Shaping a nanobody against a Legionellaceae LprI domain protein

A binder at this site had to pair with acidic helices, cover exposed aromatic rings and satisfy the backbone of a strand and nearby loops, all without burying charges that were better off in water. The target was a lysozyme inhibitor LprI N-terminal domain-containing protein from Legionellaceae, and the binder was a 120-residue nanobody. Nothing was measured; all structures and outcomes were computed predictions.

Target sequence: MLKKLLISVSLLLCSLSAYSMPEEEKAYLANQCHELSQKIDELSTNQTNSCSSLMQESARLVEHGGQFILKEYWFNARTNLHRSYRLLGDANQMNCKTASAILAARKGIDEILEQLYGLE

Starting nanobody: DVQLVESGGGLVQAGGSLRLSCAASGFTVSNSSMYWGRQAPGKGREWVSFILWRNNHTAYASSVKGRFTISRDNAKNTLYLQMNNLKPEDTALYYCAKGELRRGRRVFSWGQGTQVTVSS

The two are predicted to dock like this:
């Protein structure tokens, strides 16, 4: 067994341990996703059919994003959260009710993304 | 370069208190999620506490909740862990950590640690 390989394996094992996210942090972020999903779903109940459909899909996507966070499925979490963010952008462009609530939900999704993946 | 230097560990009797410090350089503590972890003899490393940077949300492992308090001083670029009512089972090497984004994955940078020994 090469000494360089042993050092690399040792560093990899330490890196794997260092990559684990606390269960409490995952639970917190997944709960934030759940609360946003509930807020977006509430917004969807007093809308046109088109606005309601966009918001219901956005709510479903952010909820699924939270479930993927719990499983550490980072690509799927990011994809679902970004899609929810975009759908709320479409809802805002369609003048769905209300602009301030839609923008607040978008900010909430963006904050979760920044917390997980950092700025940029 | 990111550097994290822990201090404030030592020998303390059960029921006592210690405050750990983590002096950070190469980044701004207020713009990062910060973590305390520990490793007891014969055990793996476990998360103790964290503070999230976007909203300053804090959380604690159930074994330390109500006894430990995480905080930071942005002017000193320093993370703290106030440990009260210490127990022998709190004996461990305590590490601070910074979360960061690397190639689309959440990774952690760890300090070297400071030893806490709680005698009965």
């Amino acid at each position: 067994m090469l000494k360089k390989l042993l050092i690399s394996v040792s560093l990899l094992l330490c890196s794997l341990s260092a990559y684990s996210m606390p269960e409490e942090e995952k639970a917190y972020l997944a709960n934030q996703c759940h609360e946003l999903s509930q807020k977006i779903d509430e917004l969807s109940t007093n809308q046109t059919n088109s606005c309601s459909s966009l918001m219901q899909e956005s709510a479903r996507l952010v909820e699924h994003g939270g479930q993927f966070i719990l499983k550490e499925y980072w690509f799927n979490a990011r994809t679902n959260l970004h899609r929810s963010y975009r759908l709320l952008g479409d809802a805002n462009q369609m003048n769905c009710k209300t602009a301030s609530a839609i923008l607040a939900a978008r900010k909430g999704i963006d904050e979760i993304l920044e917390q997980l993946y950092g700025l940029e | 370069d990111v550097q994290l230097v822990e201090s404030g560990g030592g020998l303390v009797q059960a029921g006592g208190s210690l405050r750990l410090s983590c002096a950070a350089s190469g980044f701004t503590v207020s713009n990062s999620s910060m973590y305390w972890g520990r490793q007891a003899p014969g055990k793996g490393r476990e998360w103790v506490s964290f503070i999230l940077w976007r909203n300053n949300h804090t959380a604690y492992a159930s074994s330390v909740k109500g006894r430990f308090t995480i905080s930071r001083d942005n002017a000193k670029n320093t993370l703290y862990l106030q440990m009260n009512n210490l127990k022998p089972e709190d004996t461990a090497l305590y590490y601070c950590a910074k979360g960061e984004l690397r190639r689309g994955r959440r990774v952690f940078s760890w300090g070297q640690g400071t030893q806490v020994t709680v005698s009965s």

Numbering runs sequentially along each chain rather than by an antibody scheme, and mutated residues always belong to the binder. Initially, binder Tyr35, Trp47 and Phe50 gathered around target Pro22, the CDR2 loop reached target Tyr28 and Glu114, and CDR3 met target Tyr19, Met21 and Tyr117. Each design was compared with its parent, the best design up to that point.

The first design combined p.His57Tyr and p.Val107Leu. His57 had rested on target Tyr28, while Val107 had no steady partner. The variant outperformed its parent in predicted binding and replaced it. Tyr57 kept the ring contact, and Leu107 reached target Leu16 and Ala18. Covering this nonpolar stretch of strand may have helped, though neither mutation was tested alone.

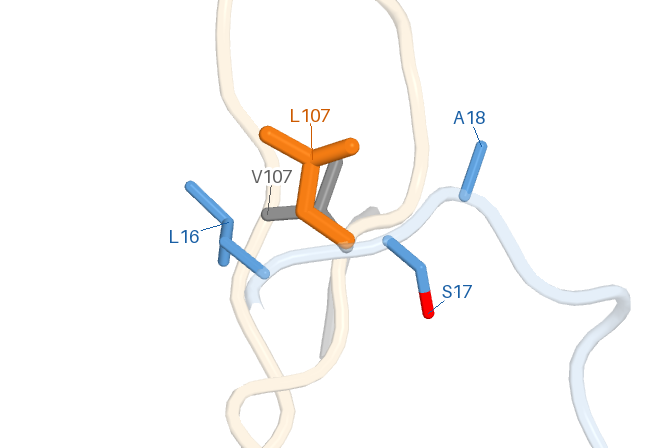
The p.Val107Leu site by target Leu16 and Ala18, with the old binder laid onto the new pose, the old side chain gray, the new orange and the target blue. Throughout, dashed lines are the polar contacts of just the one model drawn; the text goes by what most predictions agree on, which may be fewer bonds.

Next came p.Phe50His and p.Trp53Arg. Phe50 had covered target Pro22, Glu24 and Glu25, and Trp53 had lain against target Glu114, Gln115 and Leu119. The pair seemed to hurt predicted binding badly and was dropped. No reliable pose emerged, so contacts could not explain the loss.

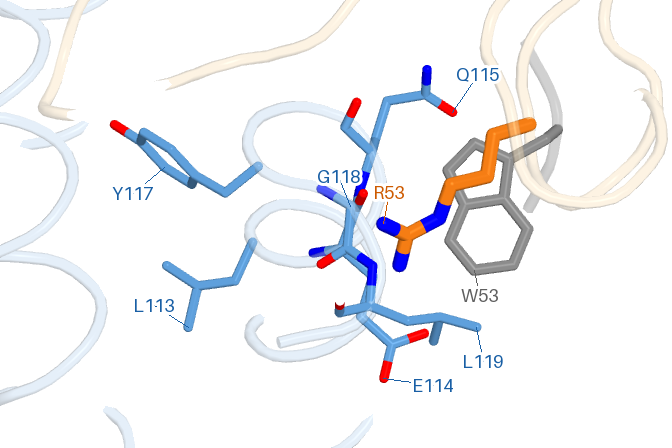
The p.Trp53Arg site, laid onto the earlier pose, by target Glu114, Gln115 and Leu119.

With p.Asn31Ser and p.Phe108Tyr, the changes fell on an asparagine touching target Leu119 and a phenylalanine that met target Tyr19 and paired backbones with target Ser17. Judged against the parent, the modelled hold was firmer, and both mutations were carried forward. Ser31 made no steady contact and Tyr108 repeated the old ones, leaving the gain unexplained.

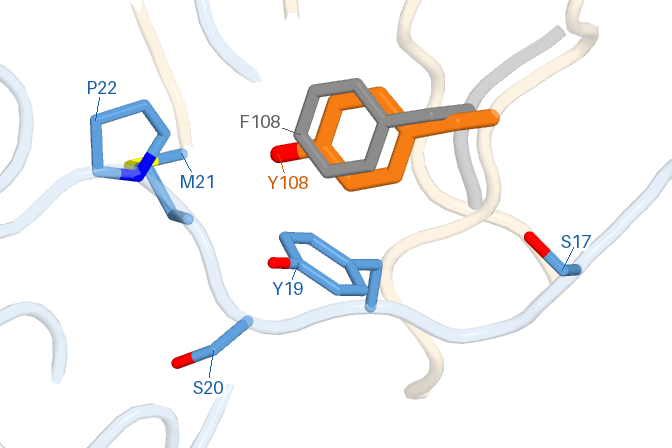
The p.Phe108Tyr site by target Ser17 and Tyr19.

Another design carried p.Tyr57Ser, p.Leu101Tyr and p.Ser109Thr. Tyr57 had touched target Tyr28, Leu101 had nestled among target Trp74, Leu116 and Tyr117, and Ser109 had grazed the strand. The computed bond was about as strong as in the parent, which stayed. Ser57 added a hydrogen bond to target Tyr28, Tyr101 lost target Leu116, and Thr109 remained peripheral. Binder Arg106 also lost its salt bridge to target Glu25, so gains and losses perhaps cancelled.

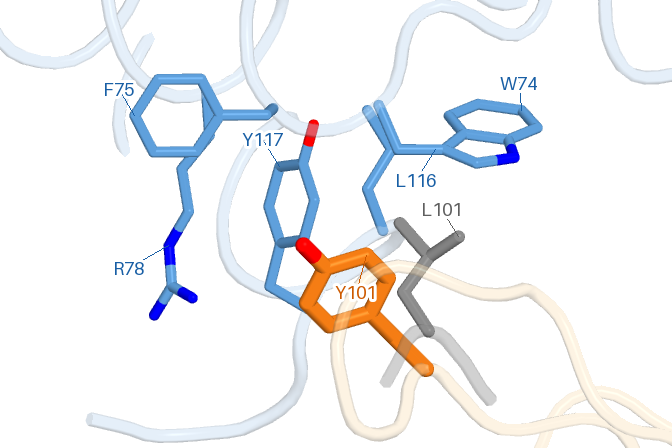
The p.Leu101Tyr site by target Trp74, Leu116 and Tyr117.

The pair p.Leu101Val and p.Arg106Ile shortened that leucine and replaced the arginine, which had contacted target Tyr19, Met21 and Glu25. Bearing both, the binder was predicted to bind with roughly unchanged strength, and neither was kept. Val101 moved to target Gly118 and Leu119, while Ile106 made only glancing contacts. A new backbone bond between binder Gly104 and target Glu120 may have compensated.

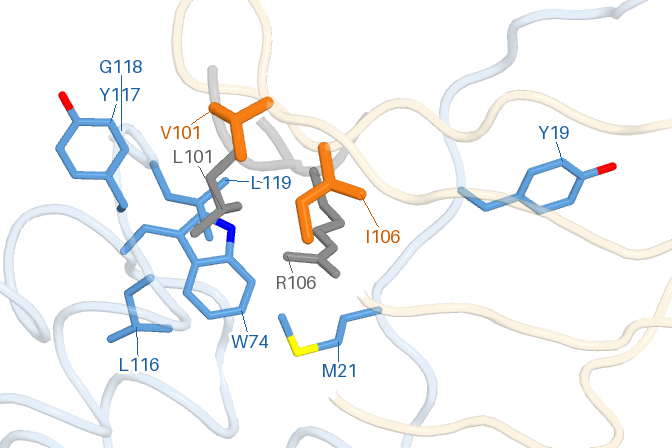
The p.Arg106Ile and p.Leu101Val sites by target Met21, Trp74 and Leu119.

The binder was then altered by p.Tyr57Gly, p.Leu101Phe and p.Gly104Leu. Tyr57 and Leu101 had leaned on target Tyr28 and Trp74 respectively, and Gly104 had skimmed the latter. The predicted grip loosened, so the parent stood. Phe101 added target Met21 and Leu104 covered target Trp74 and Phe75, but Gly57 scarcely reached its partner and other CDR2 contacts lapsed. The extra nonpolar packing apparently did not repay those losses.

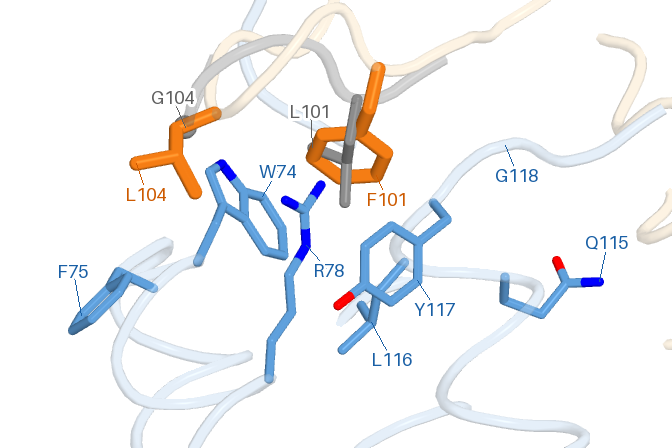
The p.Leu101Phe and p.Gly104Leu sites by target Trp74, Phe75 and Tyr117.

A further design joined p.Ser33His, p.Arg54Asn and p.Gly104Met. Ser33 had hydrogen-bonded to target Gln115, Arg54 had formed salt bridges with target Glu111 and Glu114, and Gly104 had made little contact. Predicted binding fell far short of the parent's, and the design was discarded without a dependable pose. Removing a positive charge from the acidic helix was one plausible cause, and crowding at binder position 33 another.

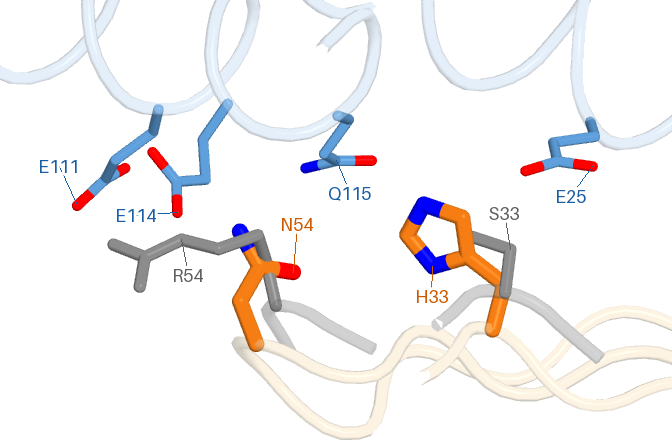
The p.Arg54Asn and p.Ser33His sites by target Glu111, Glu114 and Gln115.

Then p.Ser33Gly, p.Tyr57His and p.Tyr108Ala changed the respective partners of target Gln115, Tyr28 and Tyr19. Together they appeared to harm modelled binding greatly and were rejected. Gly33 lost the hydrogen bond, while His57 and Ala108 kept their contacts. Binder Arg106 and Trp110 slipped off target Met21 and Tyr19 respectively, suggesting that a large side chain at binder position 108 supported its neighbours.

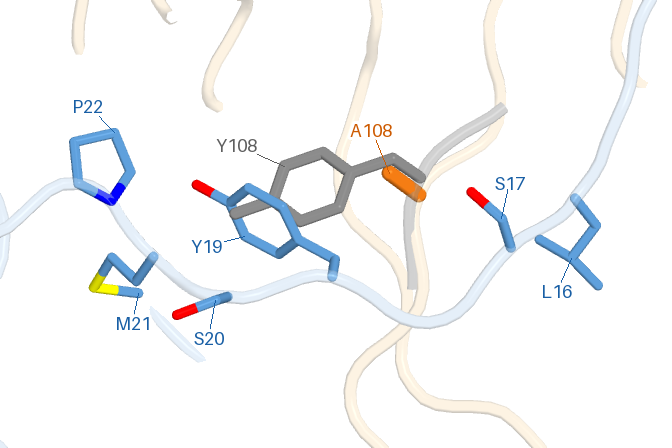
The p.Tyr108Ala site by target Ser17, Tyr19 and Met21.

Along the strand, p.Leu107Trp and p.Tyr108Met replaced a leucine lying on target Leu16 and Ala18 and a tyrosine lying on target Tyr19. The expected hold was neither clearly firmer nor looser, and the parent remained. The pose shifted, Trp107 added target Ser17, and Met108 preserved the packing and backbone pairing. An aromatic ring therefore seemed dispensable at binder position 108.

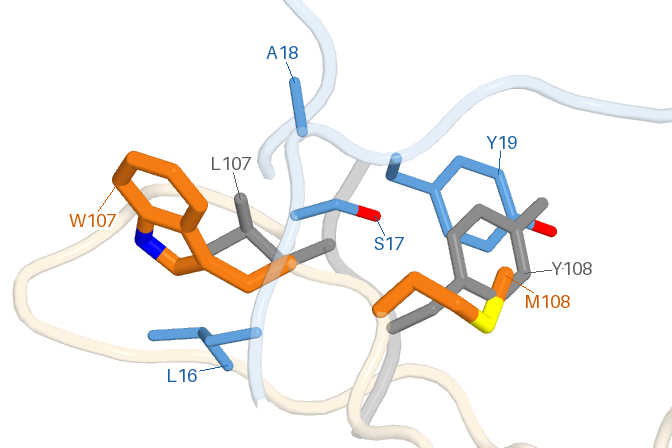
The p.Tyr108Met and p.Leu107Trp sites by target Leu16 to Tyr19, with the old binder laid onto the new pose.

The next set was p.Tyr35Phe, p.Trp53His and p.Arg54Phe. Tyr35 had hydrogen-bonded to target Glu25, while Trp53 and Arg54 had engaged the helix around target Glu114. In this variant the computed bond was far weaker, and it was set aside. Its pose was uncertain, but losing both a hydroxyl and a positive charge probably left target carboxylates without partners.

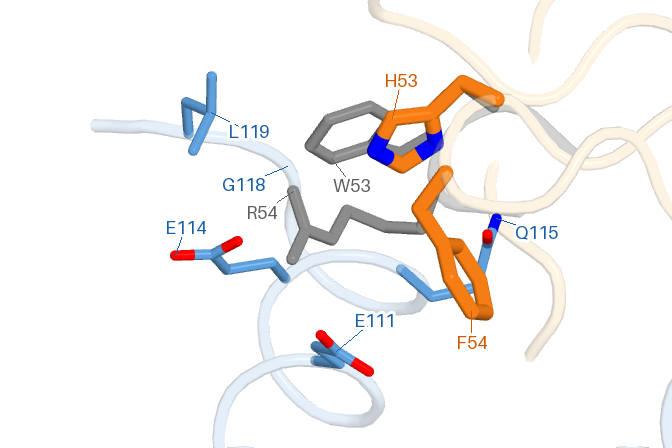
The p.Arg54Phe and p.Trp53His sites, laid onto the earlier pose, by target Glu111, Glu114 and Gln115.

Another design brought p.Ser33Asn, p.Trp53Thr and p.Gly104Asp. Ser33 had bonded to target Gln115, Trp53 had spanned target Glu114, Gln115 and Leu119, and Gly104 had brushed target Trp74. With these mutations the binder was predicted to bind far more strongly, and it became the parent. Asn33 bonded to the backbone of target Gln115 and touched target Gly118, while Thr53 held that glutamine through packing and a backbone hydrogen bond. Asp104 met target Phe75 and formed a salt bridge with target Arg78, and binder Arg54 gained one with target Asp110. Better charge pairing and a less bulky CDR2 probably contributed, though the credit could not be divided.

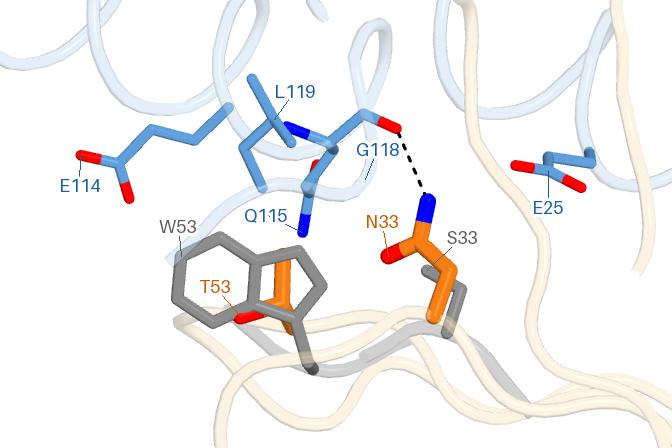
The p.Trp53Thr and p.Ser33Asn sites by target Glu114, Gln115 and Gly118.

This parent received p.Ser31Arg, p.Glu100Phe and p.Leu107Gln. Ser31 had touched target Glu120, Glu100 had hovered near target Gly118, and Leu107 had rested on target Ala18. The modelled grip stayed much as it was, and the mutations were not adopted. Phe100 settled onto target Gly118, perhaps offsetting the contacts that Arg31 and Gln107 gave up.

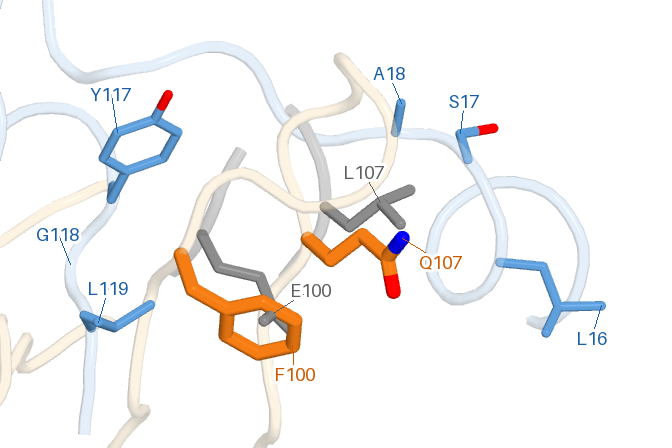
The p.Glu100Phe and p.Leu107Gln sites by target Ala18 and Gly118.

Next, p.Phe50Ser and p.Arg106Leu replaced the ring over target Pro22, Glu24 and Glu25 and an arginine that now touched target Met21 and Trp74 and bonded to the backbone of target Leu116. The variant greatly underperformed the parent in predicted binding and was dropped. Leu106 still packed but lacked the hydrogen bond, and Ser50 hardly reached the target. Since isoleucine had been tolerated at binder position 106 in an earlier background, the missing ring was the likelier cause.

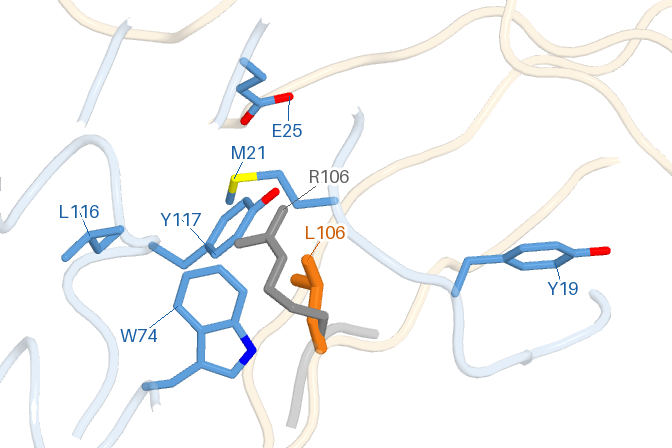
The p.Arg106Leu site by target Met21, Trp74 and Tyr117.

The pair p.Thr53Ser and p.Leu101Ile removed a methyl group beside target Gln115 and moved a branch point beside target Trp74, Leu116 and Tyr117. This seemed to hurt computed binding, and the parent was retained. Ser53 kept its backbone bond but lost its packing, whereas Ile101 kept its packing but lost a backbone bond to target Tyr117. Exact shape apparently mattered at one or both positions.

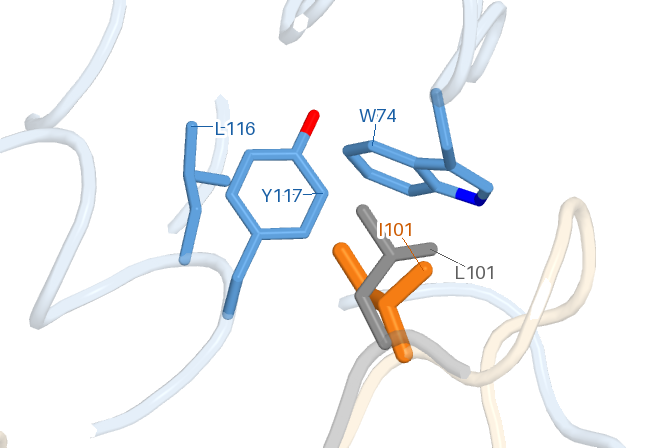
The p.Leu101Ile site by target Trp74, Leu116 and Tyr117.

Then came p.Arg54Tyr and p.Ser109His. Arg54 had paired with target Asp110 and Glu114, while Ser109 had only skirted the strand. Against the parent, the predicted hold was far looser, and both were rejected. Tyr54 lay against target Tyr28, Glu111 and Gln115, and His109 reached target Leu16, but packing seemed a poor substitute for salt bridges.

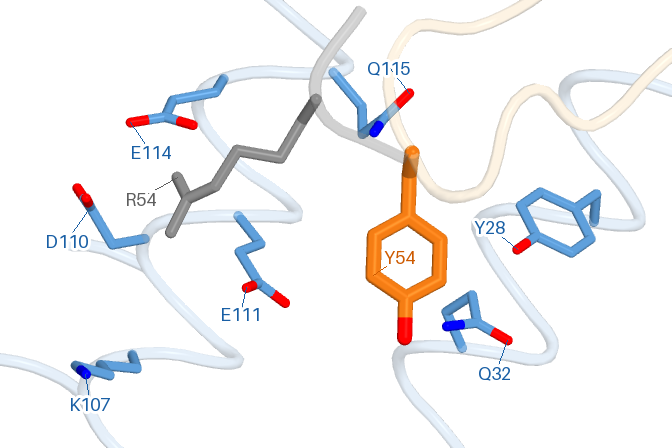
The p.Arg54Tyr site by target Tyr28, Asp110, Glu111 and Glu114.

The set p.Asn33Thr, p.Thr53Ser and p.Arg54Gly changed two partners of target Gln115 along with the same arginine. The modelled bond was far weaker than in the parent, which stayed. Thr33 and Gly54 were almost out of contact, and Ser53 kept only its backbone bond. Lost charge pairing and lost hydrogen bonding probably both contributed.

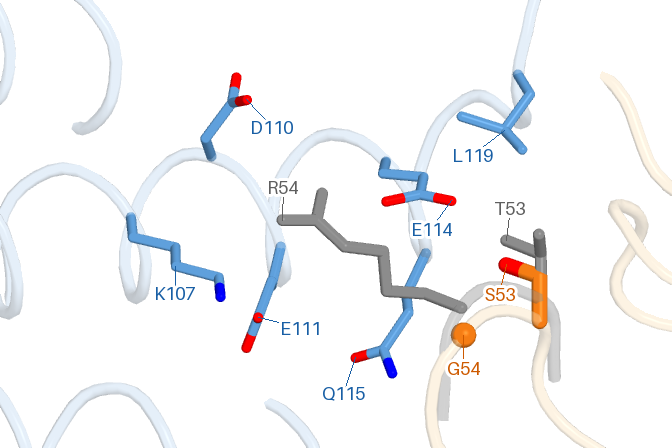
The p.Arg54Gly and p.Thr53Ser sites by target Asp110, Glu114 and Gln115.

The binder was also altered by p.Asn33Leu, p.Tyr57Lys and p.Arg106Lys. Asn33 and Arg106 had bonded to the target backbone at Gln115 and Leu116 respectively, and Tyr57 had covered target Tyr28. The predicted grip loosened greatly, and the design was discarded. Lys106 preserved the arginine's contacts, but Leu33 packed without hydrogen bonding and Lys57 found no steady partner, making those two the likelier causes.

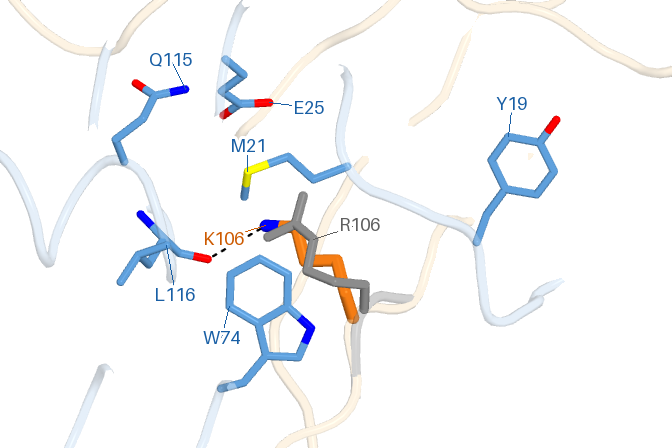
The p.Arg106Lys site by target Tyr19, Met21, Trp74 and Leu116.

The best design overall was the eleventh, which carried p.Asn31Ser, p.Ser33Asn, p.Trp53Thr, p.His57Tyr, p.Gly104Asp, p.Val107Leu and p.Phe108Tyr. Its interface was confidently modelled, and its predicted binding was far better than that of the starting nanobody.

Its sequence: DVQLVESGGGLVQAGGSLRLSCAASGFTVSSSNMYWGRQAPGKGREWVSFILTRNNYTAYASSVKGRFTISRDNAKNTLYLQMNNLKPEDTALYYCAKGELRRDRRLYSWGQGTQVTVSS

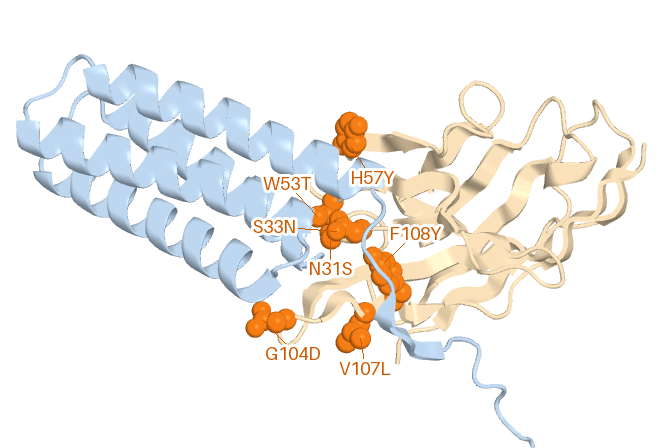
The whole final complex, with the target pale blue, the binder pale orange and side chains that differ from the start as orange spheres.

Because mutations always came in groups, preferences at single positions remained inferences. The predictions most consistently favored arginine at binder position 54, facing target Asp110 and Glu114; every design that replaced it fared far worse. They also favored the combination of binder Asn33 and Thr53 around target Gln115 with binder Asp104 opposite target Arg78. Around these polar contacts, the favored binder kept Tyr35 and Phe50 over target Pro22 and Glu25, its Tyr57 on target Tyr28, and its Leu101 against target Trp74 and Tyr117. It also paired backbones with the target strand and held a large side chain at its own position 108.

Binder positions 31, 106 and 107 appeared more accommodating. The changes to avoid, on these predictions, were removing the charge at binder position 54, giving up the phenyl ring at 50, and trading the hydrogen-bonding amide at 33 for nonpolar bulk.